# Supplementary Note: Successive mutations in a nanobody modelled against a GNAT family N-acetyltransferase

The target is a GNAT family N-acetyltransferase from Carnobacteriaceae, and the sequence used here may be one domain of it. Enzymes of this family typically transfer an acetyl group from acetyl-coenzyme A to an acceptor molecule.

Target sequence: MEFVKKGNSFVYEVDGQLLGEITYAFVKDNVIDVNHTYVSETLRGQGIAKKLVDTVVAYAKEEQLKIIPTCPYVVALFEKDDVYQEIMFKQ

The binder is a nanobody, a single antibody domain of 118 residues that usually meets its target through three loops, CDR1, CDR2 and CDR3.

Starting design: EVQLQASGGGLVQPGGSLRLSCAASGITSNIVDMSWYRQAPGKQREVVATIYYRGIIVYQDSVEGRFTISRDMAKNTVYLQMNSLKPEDTAVYFCNARLFDPNSEQYWGQGTQVTVSS

Structure prediction before any mutation:
């Protein structure tokens, strides 16, 4: 399963159909607001949302960015799992 | 129904100050952030300042140090204190609230005009 970067999104498409997406926006030069996650009902229960989050986290680490989580799924995941604390934007 | 009421705009000389207010009604405890945006004639709307849940604050570089966003949680009101105003701050200012939901619902207030001219 590969997620393709399209602009400010990482997407999973099959035959031109969007099945998964995570979207971010720059709020400062080195800070992104991760504000949208989508997983098609046909893919529910396969952990795709967490994989999308881990993809954008890996991207942020590679690009020396910090994340403000604002999408409900991402907010909940970051609150639950301490591994994401290093990538979170701190004031 | 969620409603945002923005106020406080006006005409001011360079170096002056204004304080914008945005009162929210119909909102529960589901606010992700509240923001001020601005739009100058012929320009795209741009974010000026955002206050996130838990109190994280982000400013556009051009206003940092001059503008202060704050929030009165009891009144569901966000403020923008604008000091050291410059002609380039002239714009219609809009408040915005984003709610916790899977569809990232946003609500916008009516714009309030800020004009900085000598």
């Amino acid at each position: 399963m590969e997620f393709v970067k399209k602009g400010n999104s990482f997407v999973y498409e099959v035959d031109g159909q969007l099945l998964g997406e995570i979207t971010y926006a720059f709020v400062k030069d080195n800070v992104i607001d991760v504000n949208h996650t989508y997983v098609s009902e046909t893919l529910r229960g396969q952990g795709i949302a967490k994989k999308l989050v881990d993809t954008v986290v890996a991207y942020a680490k590679e690009e020396q960015l910090k994340i403000i989580p604002t999408c409900p799924y991402v907010v909940a995941l970051f609150e639950k799992d301490d591994v994401y604390q290093e990538i979170m934007f701190k004031q | 129904e969620v409603q945002l009421q923005a106020s406080g705009g006006g005409l001011v000389q360079p170096g002056g100050s204004l304080r914008l207010s945005c009162a929210a009604s119909g909102i529960t405890s589901n606010i992700v952030d509240m923001s001020w945006y601005r739009q100058a004639p012929g320009k795209q709307r741009e974010v000026v300042a955002t206050i996130y849940y838990r109190g994280i604050i982000v400013y556009q570089d051009s206003v940092e140090g001059r503008f202060t966003i704050s929030r009165d949680m009891a009144k569901n009101t966000v403020y923008l204190q604008m000091n050291s105003l410059k002609p380039e701050d002239t714009a219609v200012y809009f408040c915005n609230a984003r709610l916790f939901d899977p569809n990232s619902e946003q609500y916008w207030g009516q714009g309030t005009q800020v004009t900085v001219s000598s």

Residues are numbered sequentially along each chain, not by an antibody numbering scheme. The structures are computed models, and whether each mutation helps or hurts binding is likewise a computational prediction that no measurement has confirmed.

The starting design has no dependable placement on the target. Its loops carry a mixture of aromatic, aliphatic and charged side chains, but the model does not settle which of them meet the enzyme. Each mutant below is compared with the best design so far, and a mutation is kept only if it is predicted to improve on that design.

## 1. Histidine in place of Tyr52

Tyr52 lies in CDR2. With the starting design not reliably placed, no target contact can be assigned to it. The mutation exchanges a large phenol ring for a smaller, more polar imidazole.

For histidine in place of Tyr52, predicted binding to the target is lower. The mutant is not reliably placed either, so the contacts give no reason for the loss. The starting design remains the best design so far, and Tyr52 stays.

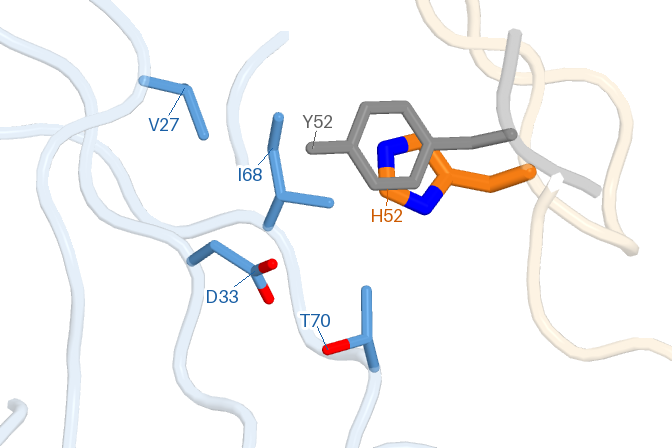
Close-up of histidine (orange) in place of Tyr52 (gray) in the binder, with target residues Val27, Asp33, Ile68 and Thr70 in blue. The close-ups each come from a single predicted structure, whose polar contacts are dashed; the text goes by what most predictions agree on, which may be fewer bonds.

## 2. Tyrosine in place of Ile57

Ile57 is also in CDR2, and again the unsettled pose assigns it no partner. The mutation replaces a compact aliphatic side chain with a long aromatic one that ends in a hydroxyl.

Tyrosine in place of Ile57 probably improves binding, according to the prediction. Residue 57 now has a defined role: its backbone hydrogen-bonds to the target's Gln91, and its side chain lies against the same residue. A plausible reason is that the broad ring covers Gln91 better than isoleucine can. Tyr57 is carried forward.

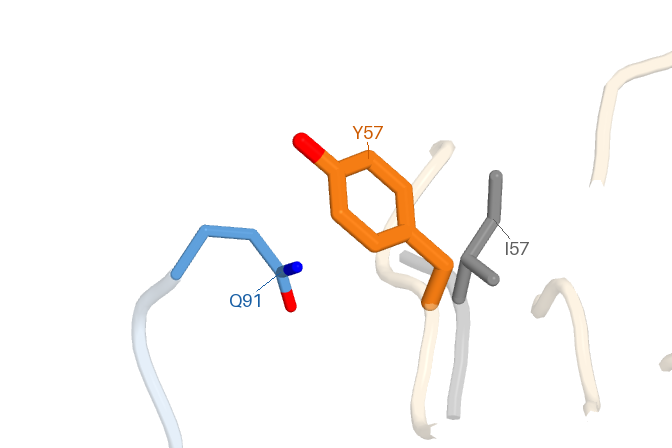
Close-up of tyrosine in place of Ile57, with the target's Gln91.

## 3. Threonine in place of Asp101

Asp101 sits in CDR3 and has no lasting contact with the target in the best design so far. Threonine removes its negative charge while keeping a small, polar side chain.

The threonine mutant should bind the target more avidly than the best design so far, by this prediction. Yet the new side chain only grazes the target's Pro72, which is too little to account for the gain. Loss of the charge may matter, but no contact shows how. Thr101 is carried forward.

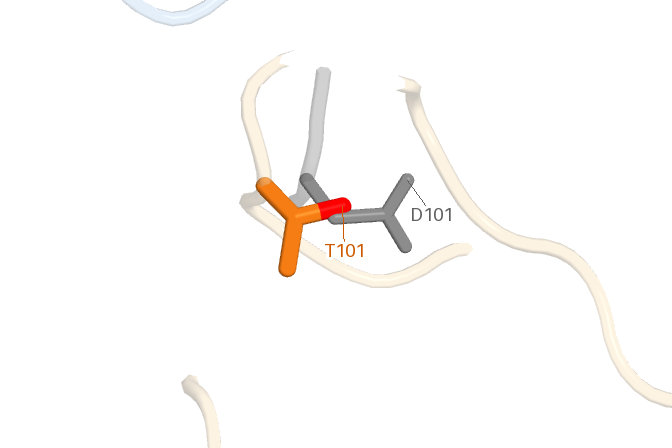
Close-up of threonine in place of Asp101, where no target residue is close enough to be drawn.

## 4. Tyrosine in place of Arg98

Arg98, in CDR3, is heavily engaged. It forms a salt bridge with the target's Asp33, and it both hydrogen-bonds to and lies against the target's Thr70. Tyrosine can still form hydrogen bonds but has no positive charge.

If one had to sum up the predicted effect of tyrosine in place of Arg98 in a word, it would be "worse". Tyr98 turns to the target's Asn35, resting on it and hydrogen-bonding to both its side chain and its backbone. Other contacts shift too. The binder's Tyr52 now hydrogen-bonds to the target's Asp33, and its Val47 meets Val27, while its Val32 leaves Thr70 and its Tyr53 leaves Val75. The likeliest reason for the loss is that the new hydrogen bonds do not replace the charge pairing with Asp33. Arg98 stays.

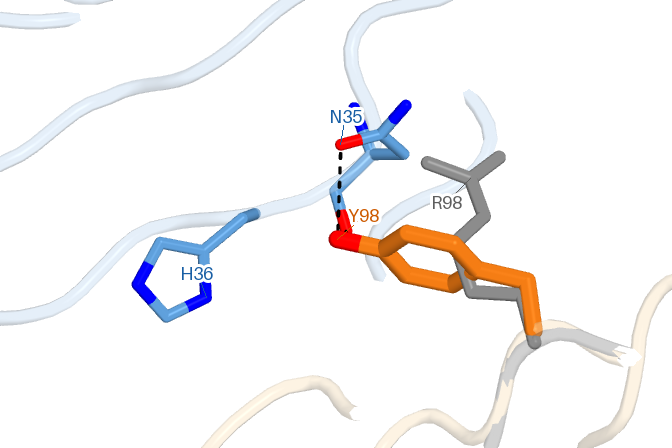
Close-up of tyrosine in place of Arg98, with the old binder laid onto the new pose and the target's Asn35 and His36 drawn.

## 5. Isoleucine in place of Tyr59

Tyr59 follows closely after Tyr57 in CDR2, but it makes no lasting contact with the target. The mutation trades an aromatic, partly polar side chain for a smaller, purely aliphatic one.

Taken alone, the isoleucine variant may well bind the target more tightly than the best design so far, the prediction suggests. The only new contact is a faint one with the target's Lys28, so the model offers little explanation. The smaller side chain may simply fit better here, but that is a guess. Ile59 is carried forward.

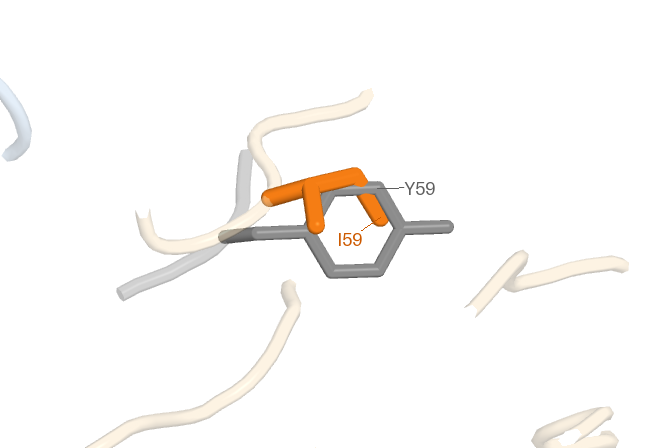
Close-up of isoleucine in place of Tyr59, where no target residue is close enough to be drawn.

## 6. Leucine in place of Tyr57

This mutation returns to position 57, where the tyrosine lies against the target's Gln91 and its backbone hydrogen-bonds to the same residue. Leucine keeps some bulk but loses both the ring and the hydroxyl.

For predicted binding to the target, leucine in place of Tyr57 is harmful, and by a large margin. Leu57 makes only slight contact with the target's Phe89 and Gln91, and the backbone hydrogen bond is gone. The binder's Glu64 also loses its salt bridge with the target's Lys28. The shorter aliphatic side chain probably cannot cover Gln91 as the aromatic ring does. Tyr57 stays.

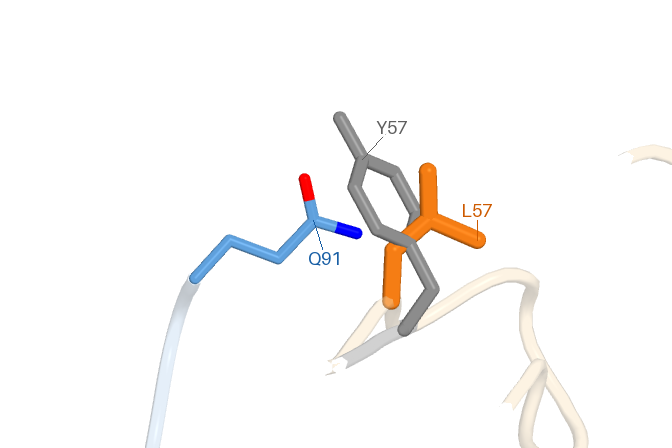
Close-up of leucine in place of Tyr57, with the target's Gln91.

## 7. Glycine in place of Ser104

Ser104 lies late in CDR3 and has only a marginal contact with the target's Asn35. Glycine removes the side chain altogether.

For glycine in place of Ser104, predicted binding to the target is higher. Position 104 no longer meets the target, while the binder's Arg98 now also rests against Thr70. Glycine makes a loop more flexible, which might let its neighbors settle better, but the contacts alone do not establish this. Gly104 is carried forward.

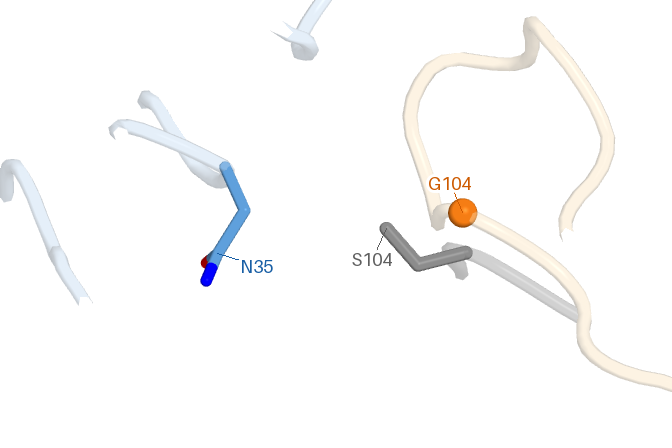
Close-up of glycine in place of Ser104, with the target's Asn35.

## 8. Phenylalanine in place of Tyr52

Tyr52 now has a clear place in the interface, lying over the target's Ile68 and Thr70. Phenylalanine keeps the aromatic ring and removes only the hydroxyl.

Phenylalanine in place of Tyr52 probably impairs binding, and the predicted loss is large. The mutant has no trustworthy placement, so no new contacts can be read. Because the hydroxyl is the only group removed, it appears to matter, although the best design so far shows no hydrogen bond from it to the target. Tyr52 stays.

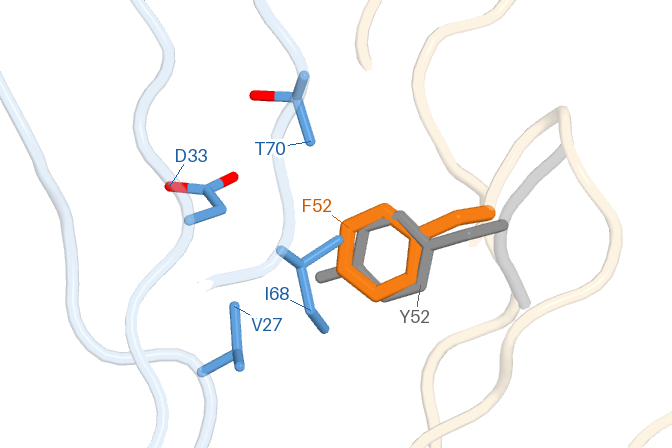
Close-up of phenylalanine in place of Tyr52, with the target's Val27, Asp33, Ile68 and Thr70.

## 9. Threonine in place of Ile59

Ile59 has only its faint contact with the target's Lys28. Threonine is similar in size but swaps part of the greasy surface for a hydroxyl.

The threonine mutant should bind the target just as the best design so far does, according to the prediction. The backbone of Thr59 hydrogen-bonds to Lys28, a contact that does not depend on the new hydroxyl. Both side chains are small, which may be why the position accepts either. With no predicted gain, the mutation is not adopted, and Ile59 stays.

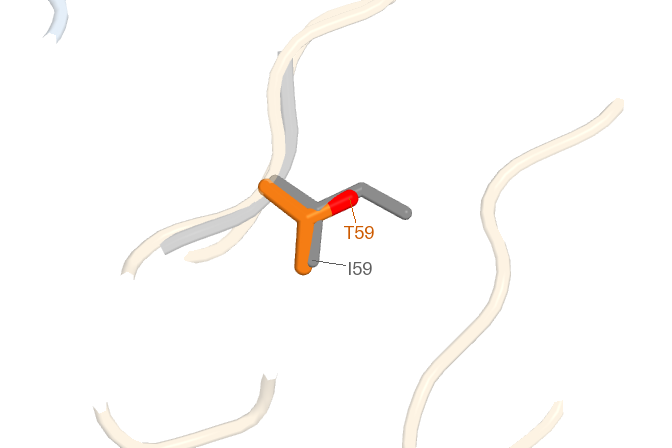
Close-up of threonine in place of Ile59, where no target residue is close enough to be drawn.

## 10. Histidine in place of Tyr52, in the improved background

The mutation of the first trial is repeated, now in a design where Tyr52 visibly covers the target's Ile68 and Thr70.

Summed up in a word, the predicted effect of histidine in place of Tyr52 is "worse", and here the loss is large. His52 keeps its contact with Ile68 but gives up Thr70, and the neighboring Tyr53 loses a hydrogen bond to the backbone of the target's Pro69. The smaller, more polar ring probably covers this patch less well. Tyr52 stays.

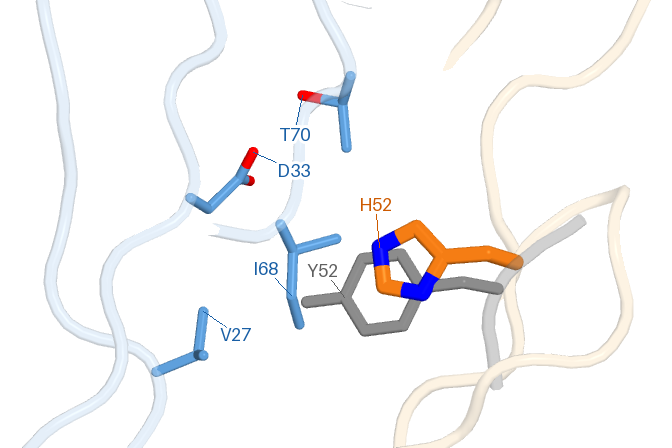
Close-up of histidine in place of Tyr52 in the improved background, with the target's Val27, Asp33, Ile68 and Thr70.

## 11. Leucine in place of Arg98

Arg98 holds its salt bridge with the target's Asp33 and both hydrogen-bonds to and rests against Thr70. Leucine is aliphatic and uncharged, and it cannot replace either polar contact.

Taken alone, the leucine variant may well bind the target much less tightly than the best design so far, the prediction indicates. The model no longer places the binder dependably. The probable reason is that Asp33 loses its positively charged partner. Arg98 stays.

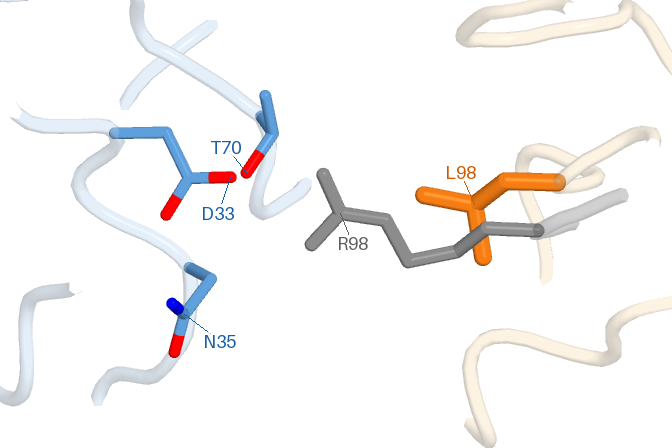
Close-up of leucine in place of Arg98, with the target's Asp33, Asn35 and Thr70.

## 12. Isoleucine in place of Tyr57

This mutation restores the starting residue at position 57, within a design that has since changed elsewhere. It puts at stake the tyrosine's backbone hydrogen bond to the target's Gln91 and its broad contact with that residue.

For predicted binding to the target, isoleucine in place of Tyr57 is harmful, again by a large margin. Ile57 touches Phe89 and Gln91 only lightly, and the hydrogen bond disappears. As with leucine, an aliphatic side chain seems unable to cover Gln91 as tyrosine does. Tyr57 stays.

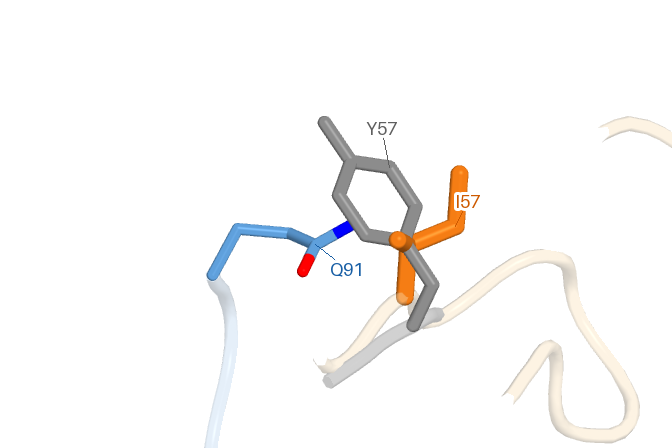
Close-up of isoleucine in place of Tyr57, with the target's Gln91.

## 13. Phenylalanine in place of Arg98

The same Arg98 contacts are at stake, namely the salt bridge with the target's Asp33 and the two interactions with Thr70. Phenylalanine brings a large aromatic ring but neither charge nor hydrogen-bonding capacity.

For phenylalanine in place of Arg98, predicted binding to the target is far lower. The mutant has no reliable pose. Aromatic bulk evidently does not compensate in the model, and the missing positive charge is again the likeliest reason. Arg98 stays.

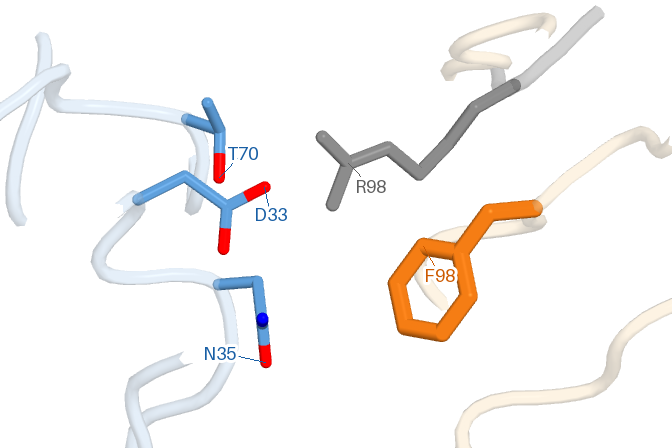
Close-up of phenylalanine in place of Arg98, with the target's Asp33, Asn35 and Thr70.

## 14. Alanine in place of Asp33

Both chains have an aspartate numbered 33. The binder's Asp33, in CDR1, lies close to the target's Asp33, so two negative charges face each other. Alanine removes the binder's charge and most of the side chain.

Alanine in place of the binder's Asp33 probably improves binding, the prediction says. Ala33 makes no lasting contact of its own, so the gain more likely comes from relieving the repulsion between like charges. Ala33 is carried forward.

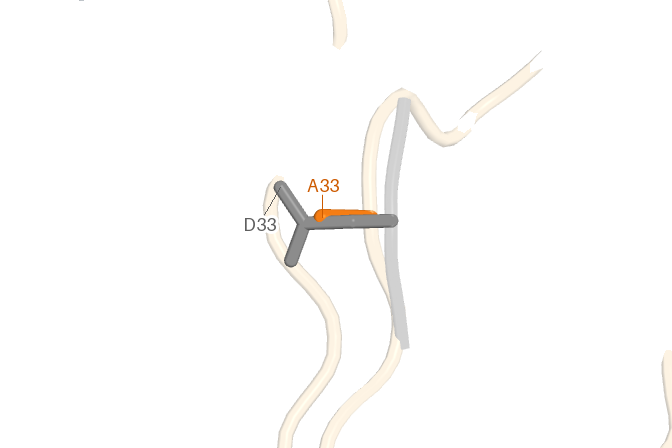
Close-up of alanine in place of the binder's Asp33, where no target residue is close enough to be drawn.

## 15. Isoleucine in place of Tyr52

Tyr52 still spans the target's Ile68 and Thr70. Isoleucine offers a greasy surface but no ring or hydroxyl.

The isoleucine mutant should bind the target less avidly than the best design so far, by this prediction. Ile52 keeps Ile68 and loses Thr70. Several contacts appear elsewhere: the binder's Val47 meets Val27, its Val58 meets Phe89, and its Arg98 hydrogen-bonds to Asn35. They do not rescue the prediction, perhaps because the smaller side chain leaves part of the patch uncovered. Tyr52 stays.

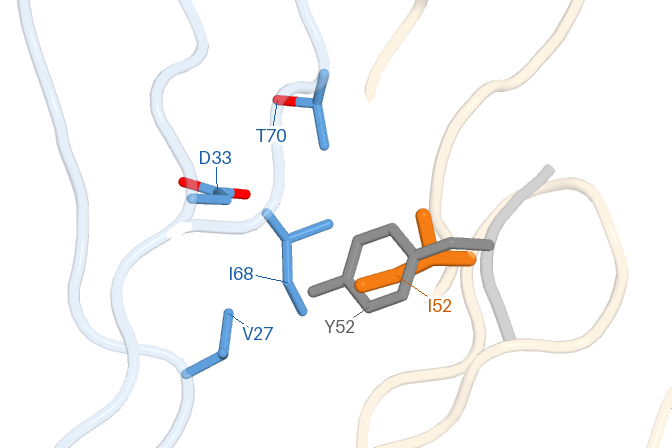
Close-up of isoleucine in place of Tyr52, with the target's Val27, Asp33, Ile68 and Thr70.

## 16. Aspartate in place of Asn103

Asn103, in CDR3, has no lasting contact with the target. Aspartate is nearly the same size but adds a negative charge.

Summed up in a word, the predicted effect of aspartate in place of Asn103 is "neutral". Asp103 makes no lasting contact either, which fits a position where the added charge has no close partner. The mutation is not adopted, and Asn103 stays.

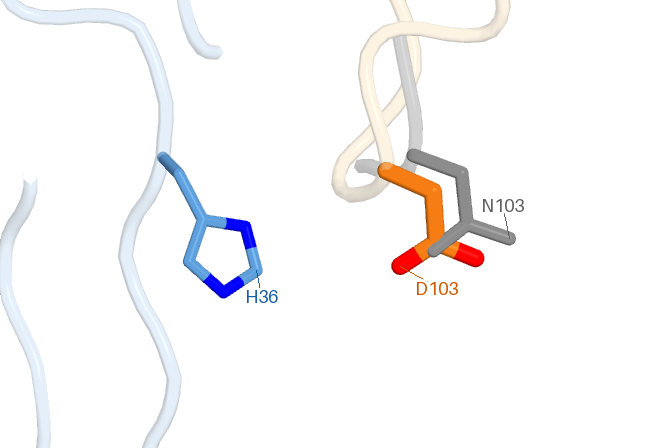
Close-up of aspartate in place of Asn103, with the target's His36.

## 17. Leucine in place of Arg98, with Ala33 present

Leucine is tried again at position 98, now that the binder's own Asp33 is gone. In this design, Arg98 keeps its salt bridge with the target's Asp33.

Taken alone, the leucine variant may well bind the target much less tightly than the best design so far, according to the prediction. This time there is a pose to read. Leu98 rests against Asn35 and Thr70, and the binder's Val47, Val58 and Phe100 gain contacts with Val27, Phe89 and Thr70. The added greasy contact apparently does not offset the lost charge pairing. Arg98 stays.

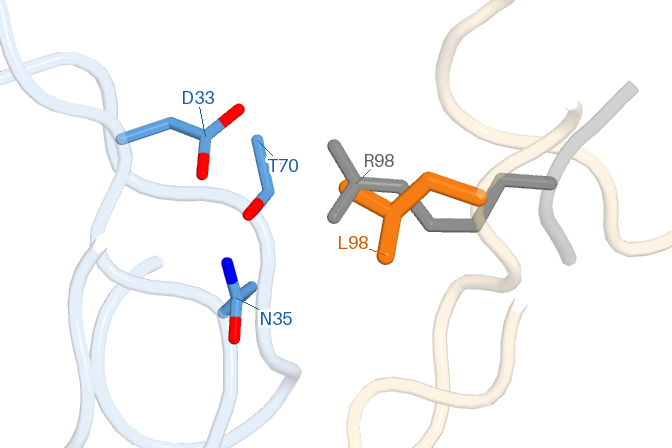
Close-up of leucine in place of Arg98 with Ala33 present, with the target's Asp33, Asn35 and Thr70.

## The final design

The best design overall is the alanine mutant of trial 14. It differs from the start by Ala33, Tyr57, Ile59, Thr101 and Gly104, and it is predicted to bind far better than the starting design.

Final design: EVQLQASGGGLVQPGGSLRLSCAASGITSNIVAMSWYRQAPGKQREVVATIYYRGIYVIQDSVEGRFTISRDMAKNTVYLQMNSLKPEDTAVYFCNARLFTPNGEQYWGQGTQVTVSS

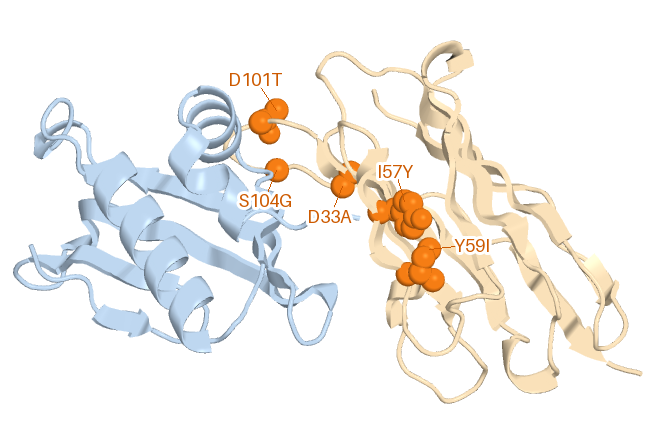
The whole final complex, with the target in pale blue, the binder in pale orange and the side chains that differ from the start as orange spheres.

## What this target wants from a binder

The predictions favor a binder that pairs one well-placed positive charge with aromatic cover. The clearest requirement is arginine at position 98, facing the target's Asp33. Tyrosine, phenylalanine and leucine all fail there, leucine in two backgrounds. Lysine is untested.

Position 52 favors tyrosine over the target's Ile68 and Thr70. Histidine, phenylalanine and isoleucine are all predicted to be worse, so neither a ring nor greasy bulk is enough alone. Position 57 also favors tyrosine, against Gln91, while leucine and isoleucine lose most of that contact.

Around these anchors, the final model places Val32 on Thr70, Tyr53 on Val75, Ile56 on Phe89, and Phe100 on Pro72 and Val75. The binder's Asp61 and Glu64 form salt bridges with the target's Lys28, though Asp61 also lies near the like-charged Asp29. None of these supporting residues is varied, so their importance is inferred from contacts alone.

Elsewhere, small side chains do well. Position 59 accepts isoleucine or threonine, and isoleucine is preferred to tyrosine. Thr101 and Gly104 are each predicted to help, for reasons the contacts leave open, and position 103 is indifferent to asparagine or aspartate. What to avoid is a negative charge facing the target's Asp33, an uncharged residue in place of Arg98, and the loss of either tyrosine in CDR2.